How does a small protein grip a helical surface where greasy and aromatic side chains lie close to lysine and arginine? The nonpolar groups favor burial, while the charged ones need water or a polar partner. This is the problem posed by our target, an archaeal ArnR1-like winged helix-turn-helix domain-containing protein.

Target sequence, possibly a single domain of the protein: MSNQVFYLPEEAKSALILLSQMSRGERLKNIVKRLERSHRPWTCGKAEMTPEETIEWLVDRGLATMTKAGWVEITTEGRKLVQKIWIEVHKQKTT

Starting design, an 84-residue minibinder: SKEAERQIYKAASKKMDAYVDQALEDFASGKIPVSDEGLDQIAKAMFEILAEVGEELVRQGFSPELVKEVLFEVFDIGIFKLFQ

The predicted pose of the binder on its target:
């Protein structure tokens, strides 16, 4: 199973979806707090990456940016990936 | 306080769950297209529901900071349900 869109780490998918719902950037510590409080896999204890490591994973792949001051923002490529996930999730559910 | 959190969560999740369940049915039936506009439309509606609930809860005397924290949790749960 090698489809890159379907096999994002669950941490990365969760974080990217959160970032996509922000109209502009946000401080890393606020993103971390929100991920830890209410996002899988952190809330169920199954995460293999911390929220901070997950944001770095996204930045390394051009899906988010982070300033030296810790300001994080989704990129256009990140938004396109969320849209692909959205479409993929629902195209198998339509009659 | 934990009781205040429970009351806020109960009020918000009741309305949000009803909306999200209807939205998922609307996608399945074709009332809302599977598209960028469809996702944006639903996210905007979810935000509006929670803004109304939040304003009412603050008027009832709940802490605005606690309301905000709990409503973010409710929003996030709803969004991830849509992506399931």
């Amino acid at each position: 199973m090698s489809n890159q869109v379907f096999y994002l780490p669950e941490e990365a998918k969760s974080a990217l979806i959160l970032l996509s719902q922000m109209s502009r950037g946000e401080r890393l510590k606020n993103i971390v707090k929100r991920l830890e409080r209410s996002h899988r896999p952190w809330t169920c204890g199954k995460a293999e990456m911390t929220p901070e490591e997950t944001i770095e994973w996204l930045v390394d792949r051009g899906l988010a940016t982070m300033t030296k001051a810790g300001w994080v923002e989704i990129t256009t490529e990140g938004r396109k990936l969320v849209q692909k996930i959205w479409i993929e999730v629902h195209k198998q559910k339509t009659t | 306080s934990k009781e205040a959190e429970r009351q806020i969560y109960k009020a918000a999740s009741k309305k949000m769950d009803a909306y999200v369940d209807q939205a998922l049915e609307d996608f399945a039936s074709g009332k809302i297209p599977v598209s960028d506009e469809g996702l944006d439309q639903i996210a905007k509606a979810m935000f509006e529901i929670l803004a109304e609930v939040g304003e009412e809860l603050v008027r009832q005397g709940f802490s605005p900071e606690l309301v905000k924290e709990v409503l973010f949790e409710v929003f996030d749960i709803g969004i991830f349900k849509l992506f399931q």

Every structure and outcome described here is a model's prediction rather than a laboratory measurement.

The binder lays its third helix along the site, from the target's Arg34 and Arg37 to its Trp86 and His90. Helices 1 and 2 and the loop between them supply further contacts. Each step makes one substitution in the best design so far, called the parent sequence, and is judged against it.

## Step 1: Phe27 to Leu

With Phe27 to Leu, the predicted association of this binder with the target improves greatly. In binder helix 1, Phe27 rests against the target's Trp86. Leucine keeps that contact and also reaches the target's His90, while binder Ile42 now meets Trp86 as well. The smaller, branched side chain plausibly lets the binder close more snugly around the tryptophan ring. Leu27 is carried forward.

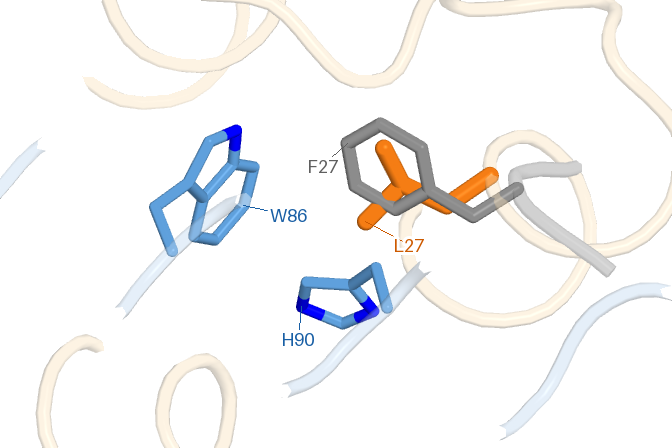
Phe27 to Leu beside Trp86 and His90, with the old side chain in gray, the new one in orange and target residues in blue. The close-ups each come from a single predicted structure, whose polar contacts are dashed; the description keeps to bonds found in a majority of the models.

## Step 2: Asp36 to Pro

Against the parent sequence, Asp36 to Pro likely wins on predicted binding. Asp36, at the start of binder helix 2, lies against the target's Gln83 and hydrogen-bonds to it. Proline retains the packing without the bond, and contacts along helix 3 rearrange. Proline often suits a helix's first turn, so a stiffer local backbone may outweigh the lost bond. Pro36 joins the parent sequence.

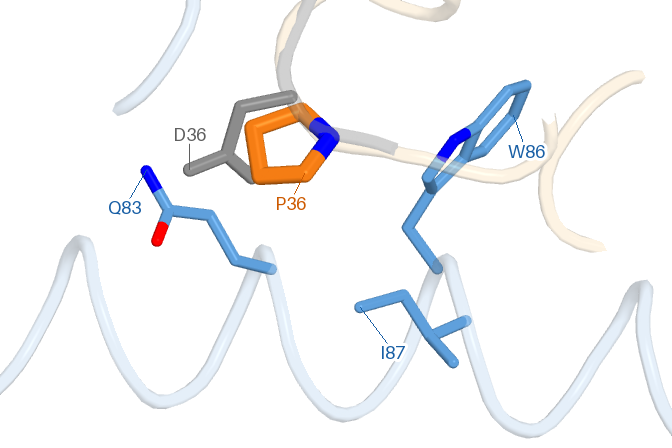
Asp36 to Pro, with the target's Gln83, Trp86 and Ile87.

## Step 3: Phe80 to Asn

Our model suggests that Phe80 to Asn has little effect on recognition of the target. From binder helix 3, the ring covers the target's Ser14, Ile17, Ser38 and His39, whereas asparagine only grazes Ser38 and His39. Binder Asp76 meanwhile gains a hydrogen bond to Ser38 and contact with His39. These may compensate, or the bulky ring may contribute little overall. The parent keeps Phe80.

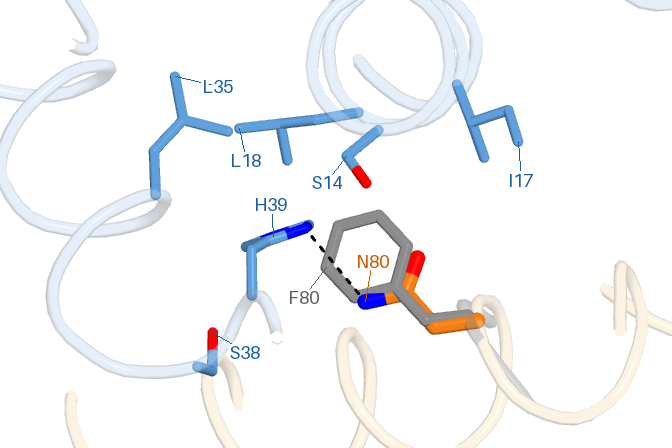
Phe80 to Asn, near the target's Ser14, Ile17, Ser38 and His39.

## Step 4: Phe83 to Leu

With Phe83 to Leu, the modelled association deteriorates sharply. Near the end of binder helix 3, Phe83 nestles among the target's Ile17, Val82, Ile85 and Trp86. Leucine still meets Ile17 and Trp86 but loses Val82 and Ile85. This pocket apparently needs the ring's reach and breadth as well as its hydrophobicity, and Phe83 stays.

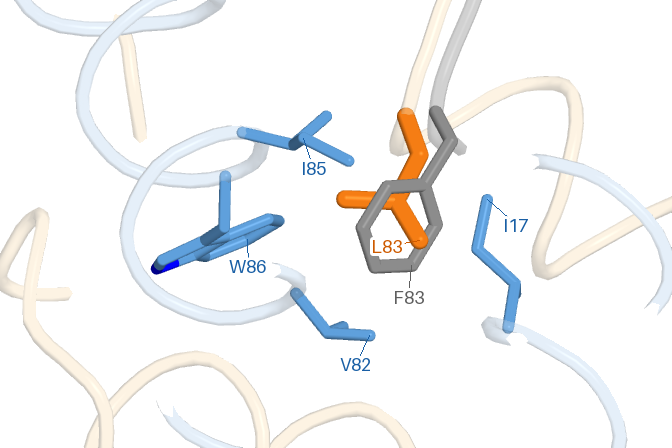
Phe83 to Leu, among the target's Ile17, Val82, Ile85 and Trp86.

## Step 5: Leu24 to Asn

Against the parent sequence, Leu24 to Asn is predicted to lose heavily on binding. Either residue, in binder helix 1, merely brushes the target's His90. Binder Ile77 loses contact with the target's Ser38, but that also happens without penalty in step 3, so the contacts do not explain the result. Leucine may support the binder's own fold, and it is retained.

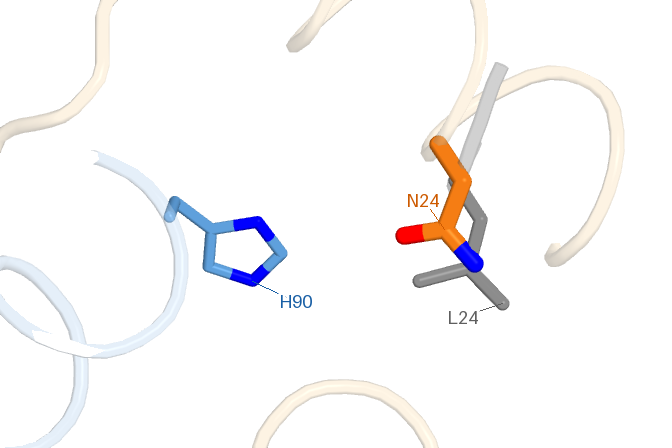
Leu24 to Asn, with the target's His90.

## Step 6: Asp76 to Gly

Our model suggests that Asp76 to Gly strongly hinders recognition of the target. Asp76, in binder helix 3, forms a salt bridge with the target's Arg34. Glycine leaves only a faint contact with the target's Gln21, and the bridge from binder Glu5 to target Arg37 also disappears. Lost charge pairing is a likely cause, perhaps compounded by glycine's tendency to loosen helices. Asp76 stays.

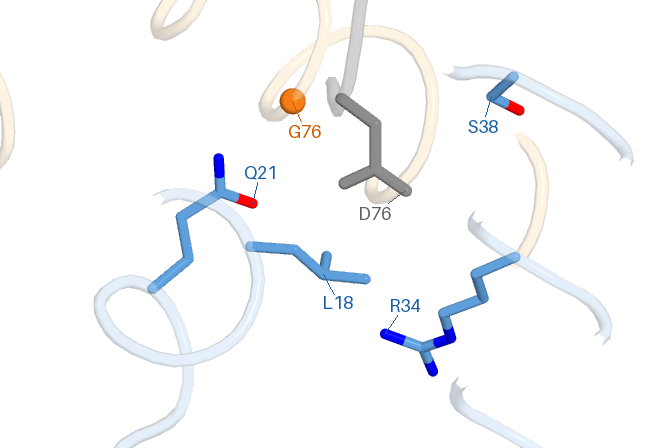
Asp76 to Gly, with the target's Leu18, Gln21, Arg34 and Ser38.

## Step 7: Asp76 to Lys

With Asp76 to Lys, the computed association becomes far weaker. The model cannot place this variant on the target reliably, so there are no new contacts to interpret. A positive charge replaces the acid that pairs with the target's Arg34, which presumably turns attraction into repulsion. The parent sequence is unchanged.

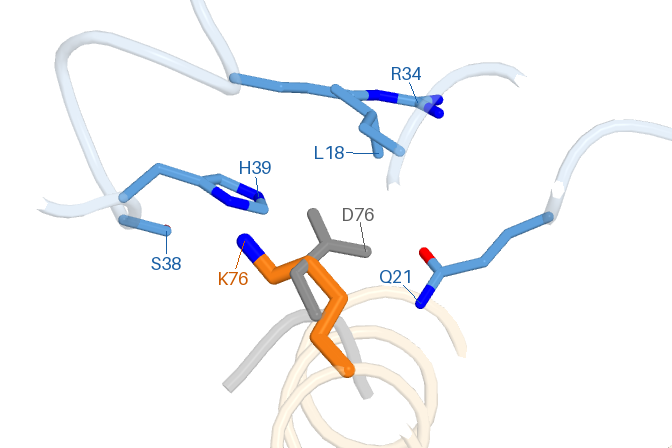
Asp76 to Lys, with the target's Leu18, Gln21, Arg34, Ser38 and His39.

## Step 8: Glu69 to Tyr

Against the parent sequence, Glu69 to Tyr likely loses on predicted binding. In the parent, this helix 3 glutamate only skims the target's Lys33 and Arg37. Tyrosine leans on Arg37 and hydrogen-bonds to it, and binder Asp76 gains hydrogen bonds to the target's Ser38 and His39. These additions may fail to repay the loss of a negative charge, which can attract basic residues without close contact. Glu69 remains.

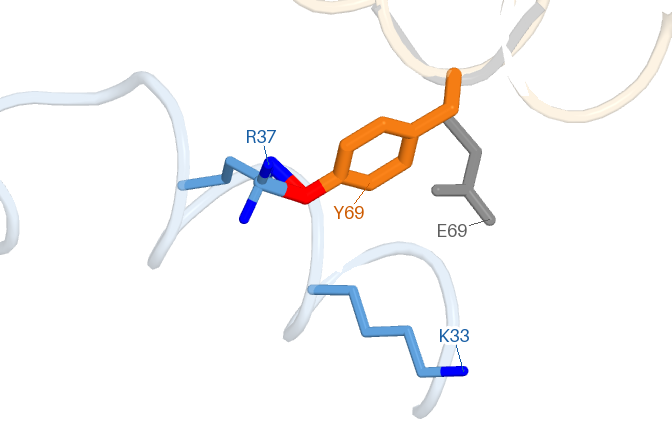
Glu69 to Tyr, beside the target's Lys33 and Arg37.

## Step 9: Leu27 to Lys

Our model suggests that Leu27 to Lys severely hinders recognition of the target. Binder Leu27 sits against the target's Trp86 and His90, but with lysine no trustworthy arrangement of the complex emerges. The probable difficulty is the cost of stripping water from a charged group to fit it into a largely nonpolar contact. Leu27 is kept.

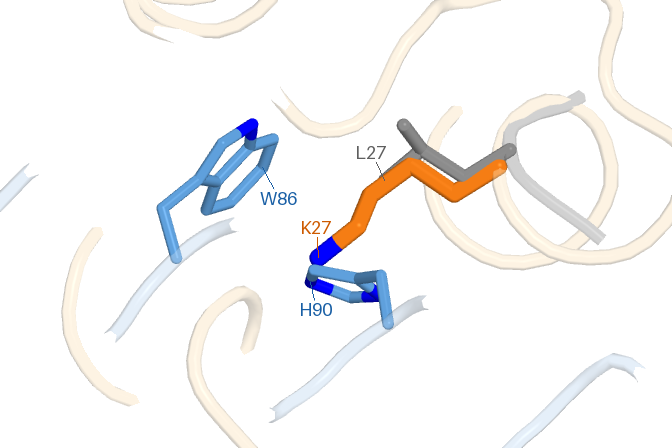
Leu27 to Lys, with the variant laid onto the parent's pose beside the target's Trp86 and His90.

## Step 10: Glu69 to Gln

With Glu69 to Gln, the predicted association deteriorates greatly. Glutamine settles against the target's Arg37, where glutamate has only glancing contact with Lys33 and Arg37. Since the shape is similar and the charge is gone, this points to electrostatics, as the tyrosine result does. The contacts do not explain why glutamine costs more than tyrosine. The binder retains Glu69.

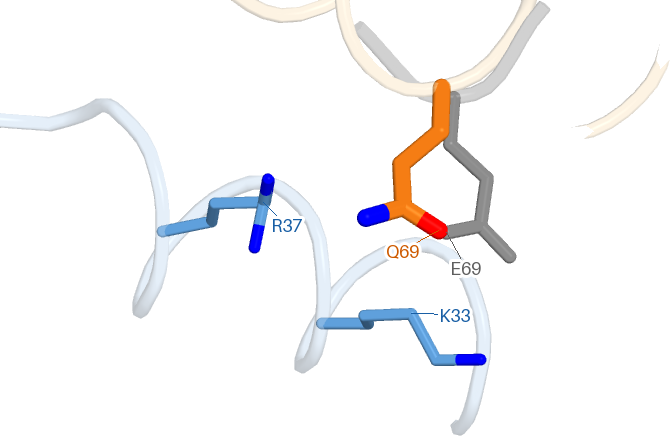
Glu69 to Gln, beside the target's Lys33 and Arg37.

## Step 11: Phe80 to Leu

Against the parent sequence, Phe80 to Leu is expected to win on binding. Leucine keeps contact with the target's Ser14 and Ile17 and trades its polar Ser38 and His39 for Leu18. Binder Asp76 and Ile79 now reach Leu18 too. A compact hydrophobic side chain seems to seat helix 3 on this nonpolar patch better than either the bulky ring or polar asparagine. Leu80 enters the parent sequence.

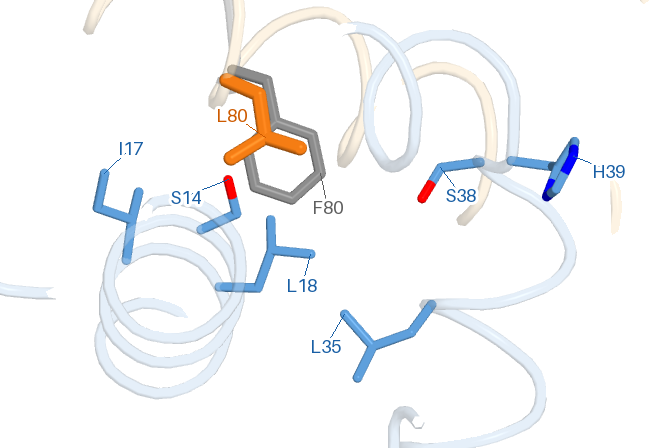
Phe80 to Leu, near the target's Ser14, Ile17, Leu18, Ser38 and His39.

## Step 12: Val70 to Tyr

Our model suggests that Val70 to Tyr leaves recognition of the target about the same. Both side chains, on binder helix 3, make only marginal contact with the target's Arg37, so the added bulk seems to find no partner. Binder Glu5 loses its salt bridge to Arg37 at no evident cost. Val70 stays.

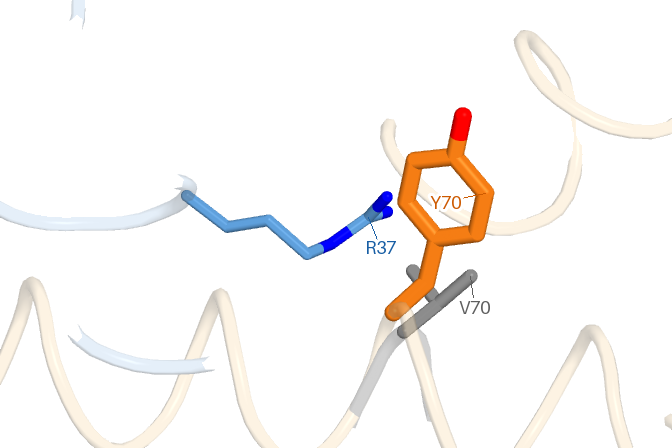
Val70 to Tyr, with the target's Arg37.

## Step 13: Ile77 to Met

With Ile77 to Met, the modelled association seems to hold. Ile77 in binder helix 3 touches the target's Ser38 and Pro41, while methionine touches only Ser38. The Pro41 contact therefore appears dispensable. With no gain predicted, the parent keeps Ile77.

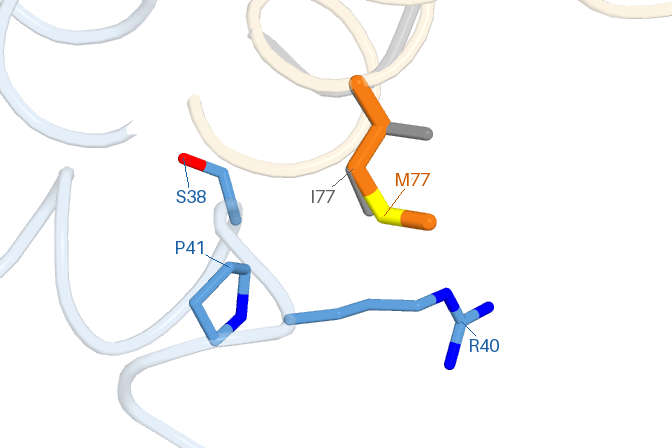
Ile77 to Met, near the target's Ser38, Arg40 and Pro41.

## Step 14: Ile79 to Leu

Against the parent sequence, Ile79 to Leu likely ties on predicted binding. From binder helix 3, isoleucine meets the target's Leu18 and Gln21, and leucine adds Ile17. The isomers probably bury similar amounts of nonpolar surface, so an extra neighbor need not help. Ile79 is retained.

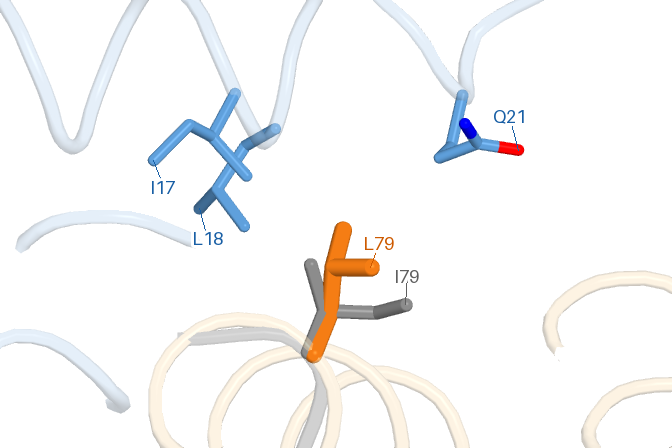
Ile79 to Leu, with the target's Ile17, Leu18 and Gln21.

## Step 15: Met16 to Leu

Our model suggests that Met16 to Leu does not appreciably affect recognition of the target. Neither residue makes lasting contact with the target from this position in binder helix 1, and the conservative exchange appears tolerated even though binder Phe75 loses touch with the target's Gln21. Met16 remains.

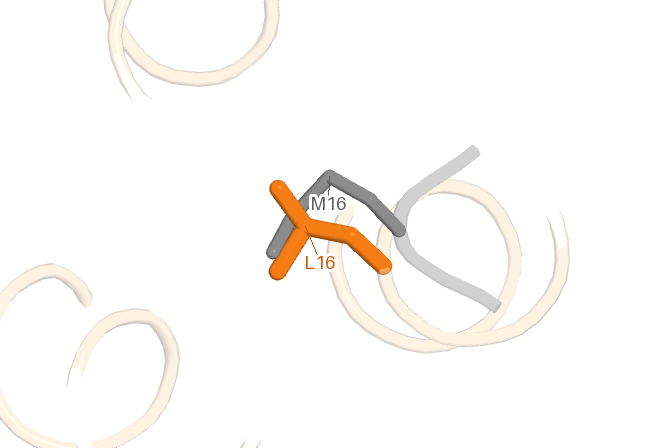
Met16 to Leu, with no target residue close enough to be drawn.

## Step 16: Phe72 to Tyr

With Phe72 to Tyr, the computed association holds roughly steady. Either ring, on binder helix 3, lies against the target's Arg34. The shared aromatic surface presumably provides the contact, with the hydroxyl adding little. The parent keeps Phe72.

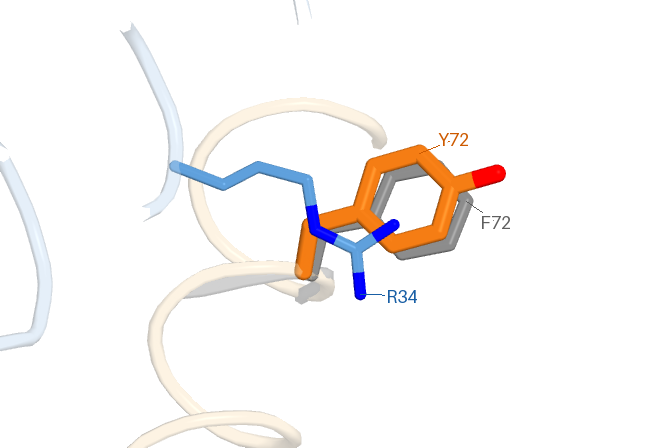
Phe72 to Tyr, beside the target's Arg34.

## Step 17: Glu73 to Lys

Against the parent sequence, Glu73 to Lys is predicted to lose on binding by a wide margin. Glu73 in binder helix 3 runs alongside the target's Arg37 and forms a salt bridge with it. Lysine scarcely reaches Arg37 or its neighbor Ser38. Among other shifts, binder Glu5 loses its bridge to Arg37 and binder Ile79 leaves the target's Leu18. Repulsion between like charges is the likely cause. Glu73 stays.

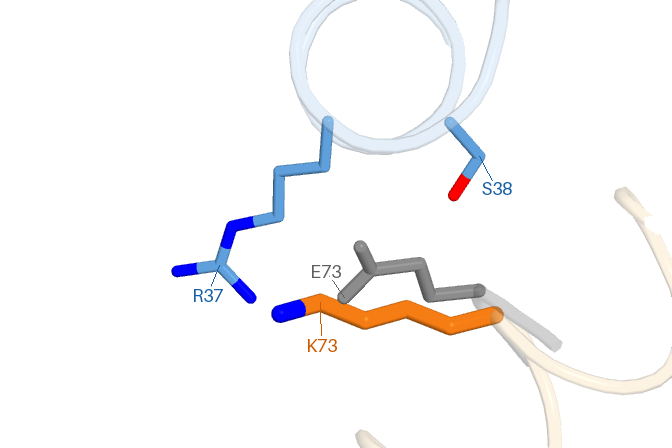
Glu73 to Lys, with the target's Arg37 and Ser38.

## Step 18: Glu73 to Val

Our model suggests that Glu73 to Val makes little difference to recognition of the target. Valine gives up the salt bridge but still presses against the target's Arg37. The bridge thus appears optional, and lysine's penalty probably comes from its positive charge and lost packing. The substitution is not carried forward.

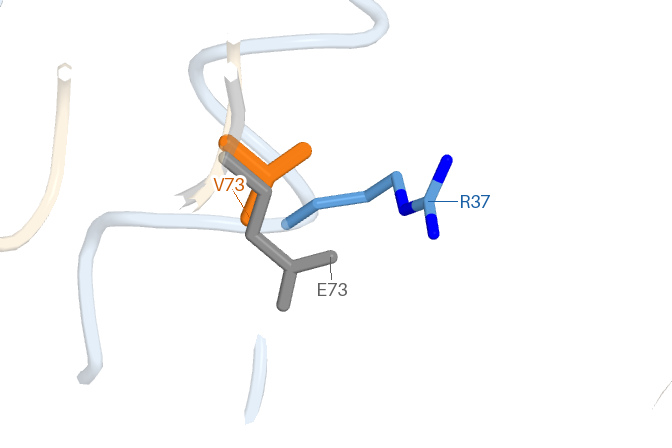
Glu73 to Val, beside the target's Arg37.

## The resulting design

The best design overall combines Phe27 to Leu, Asp36 to Pro and Phe80 to Leu, and is predicted to bind far better than the starting design.

Its sequence: SKEAERQIYKAASKKMDAYVDQALEDLASGKIPVSPEGLDQIAKAMFEILAEVGEELVRQGFSPELVKEVLFEVFDIGILKLFQ

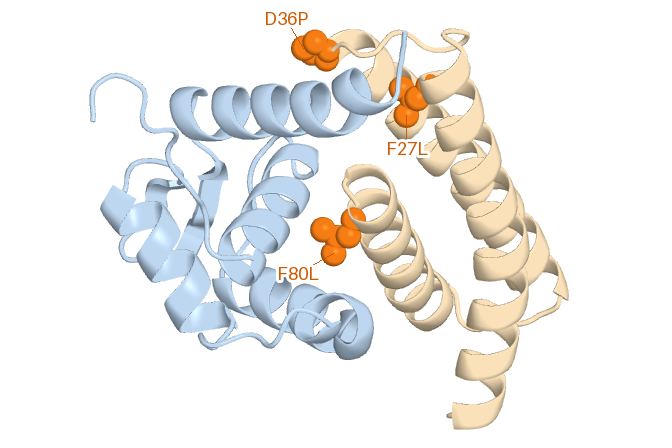
The whole final complex, with the target in pale blue, the binder in pale orange, and the substituted Leu27, Pro36 and Leu80 side chains as orange spheres.

The predictions favor nonpolar side chains sized to each part of this target. Binder position 83 does best with phenylalanine, which reaches the target's Val82 and Ile85 where leucine falls short. Leucine is preferred to phenylalanine at binder position 27, against the target's Trp86 and His90, and at position 80, against its Ile17 and Leu18. Proline at binder position 36 and leucine at 24 are also favored, possibly because they steady the binder's own structure.

Opposite the target's Lys33, Arg34 and Arg37, the predictions favor an acidic binder face, particularly Asp76 and Glu69. Binder position 73 accepts glutamate or valine, and position 72 phenylalanine or tyrosine, while the substitutions tried at 16, 70, 77 and 79 change little. They argue against lysine at binder positions 27, 73 and 76, asparagine at 24, and removing the negative charge at 69 or 76, even when the replacement makes new contacts.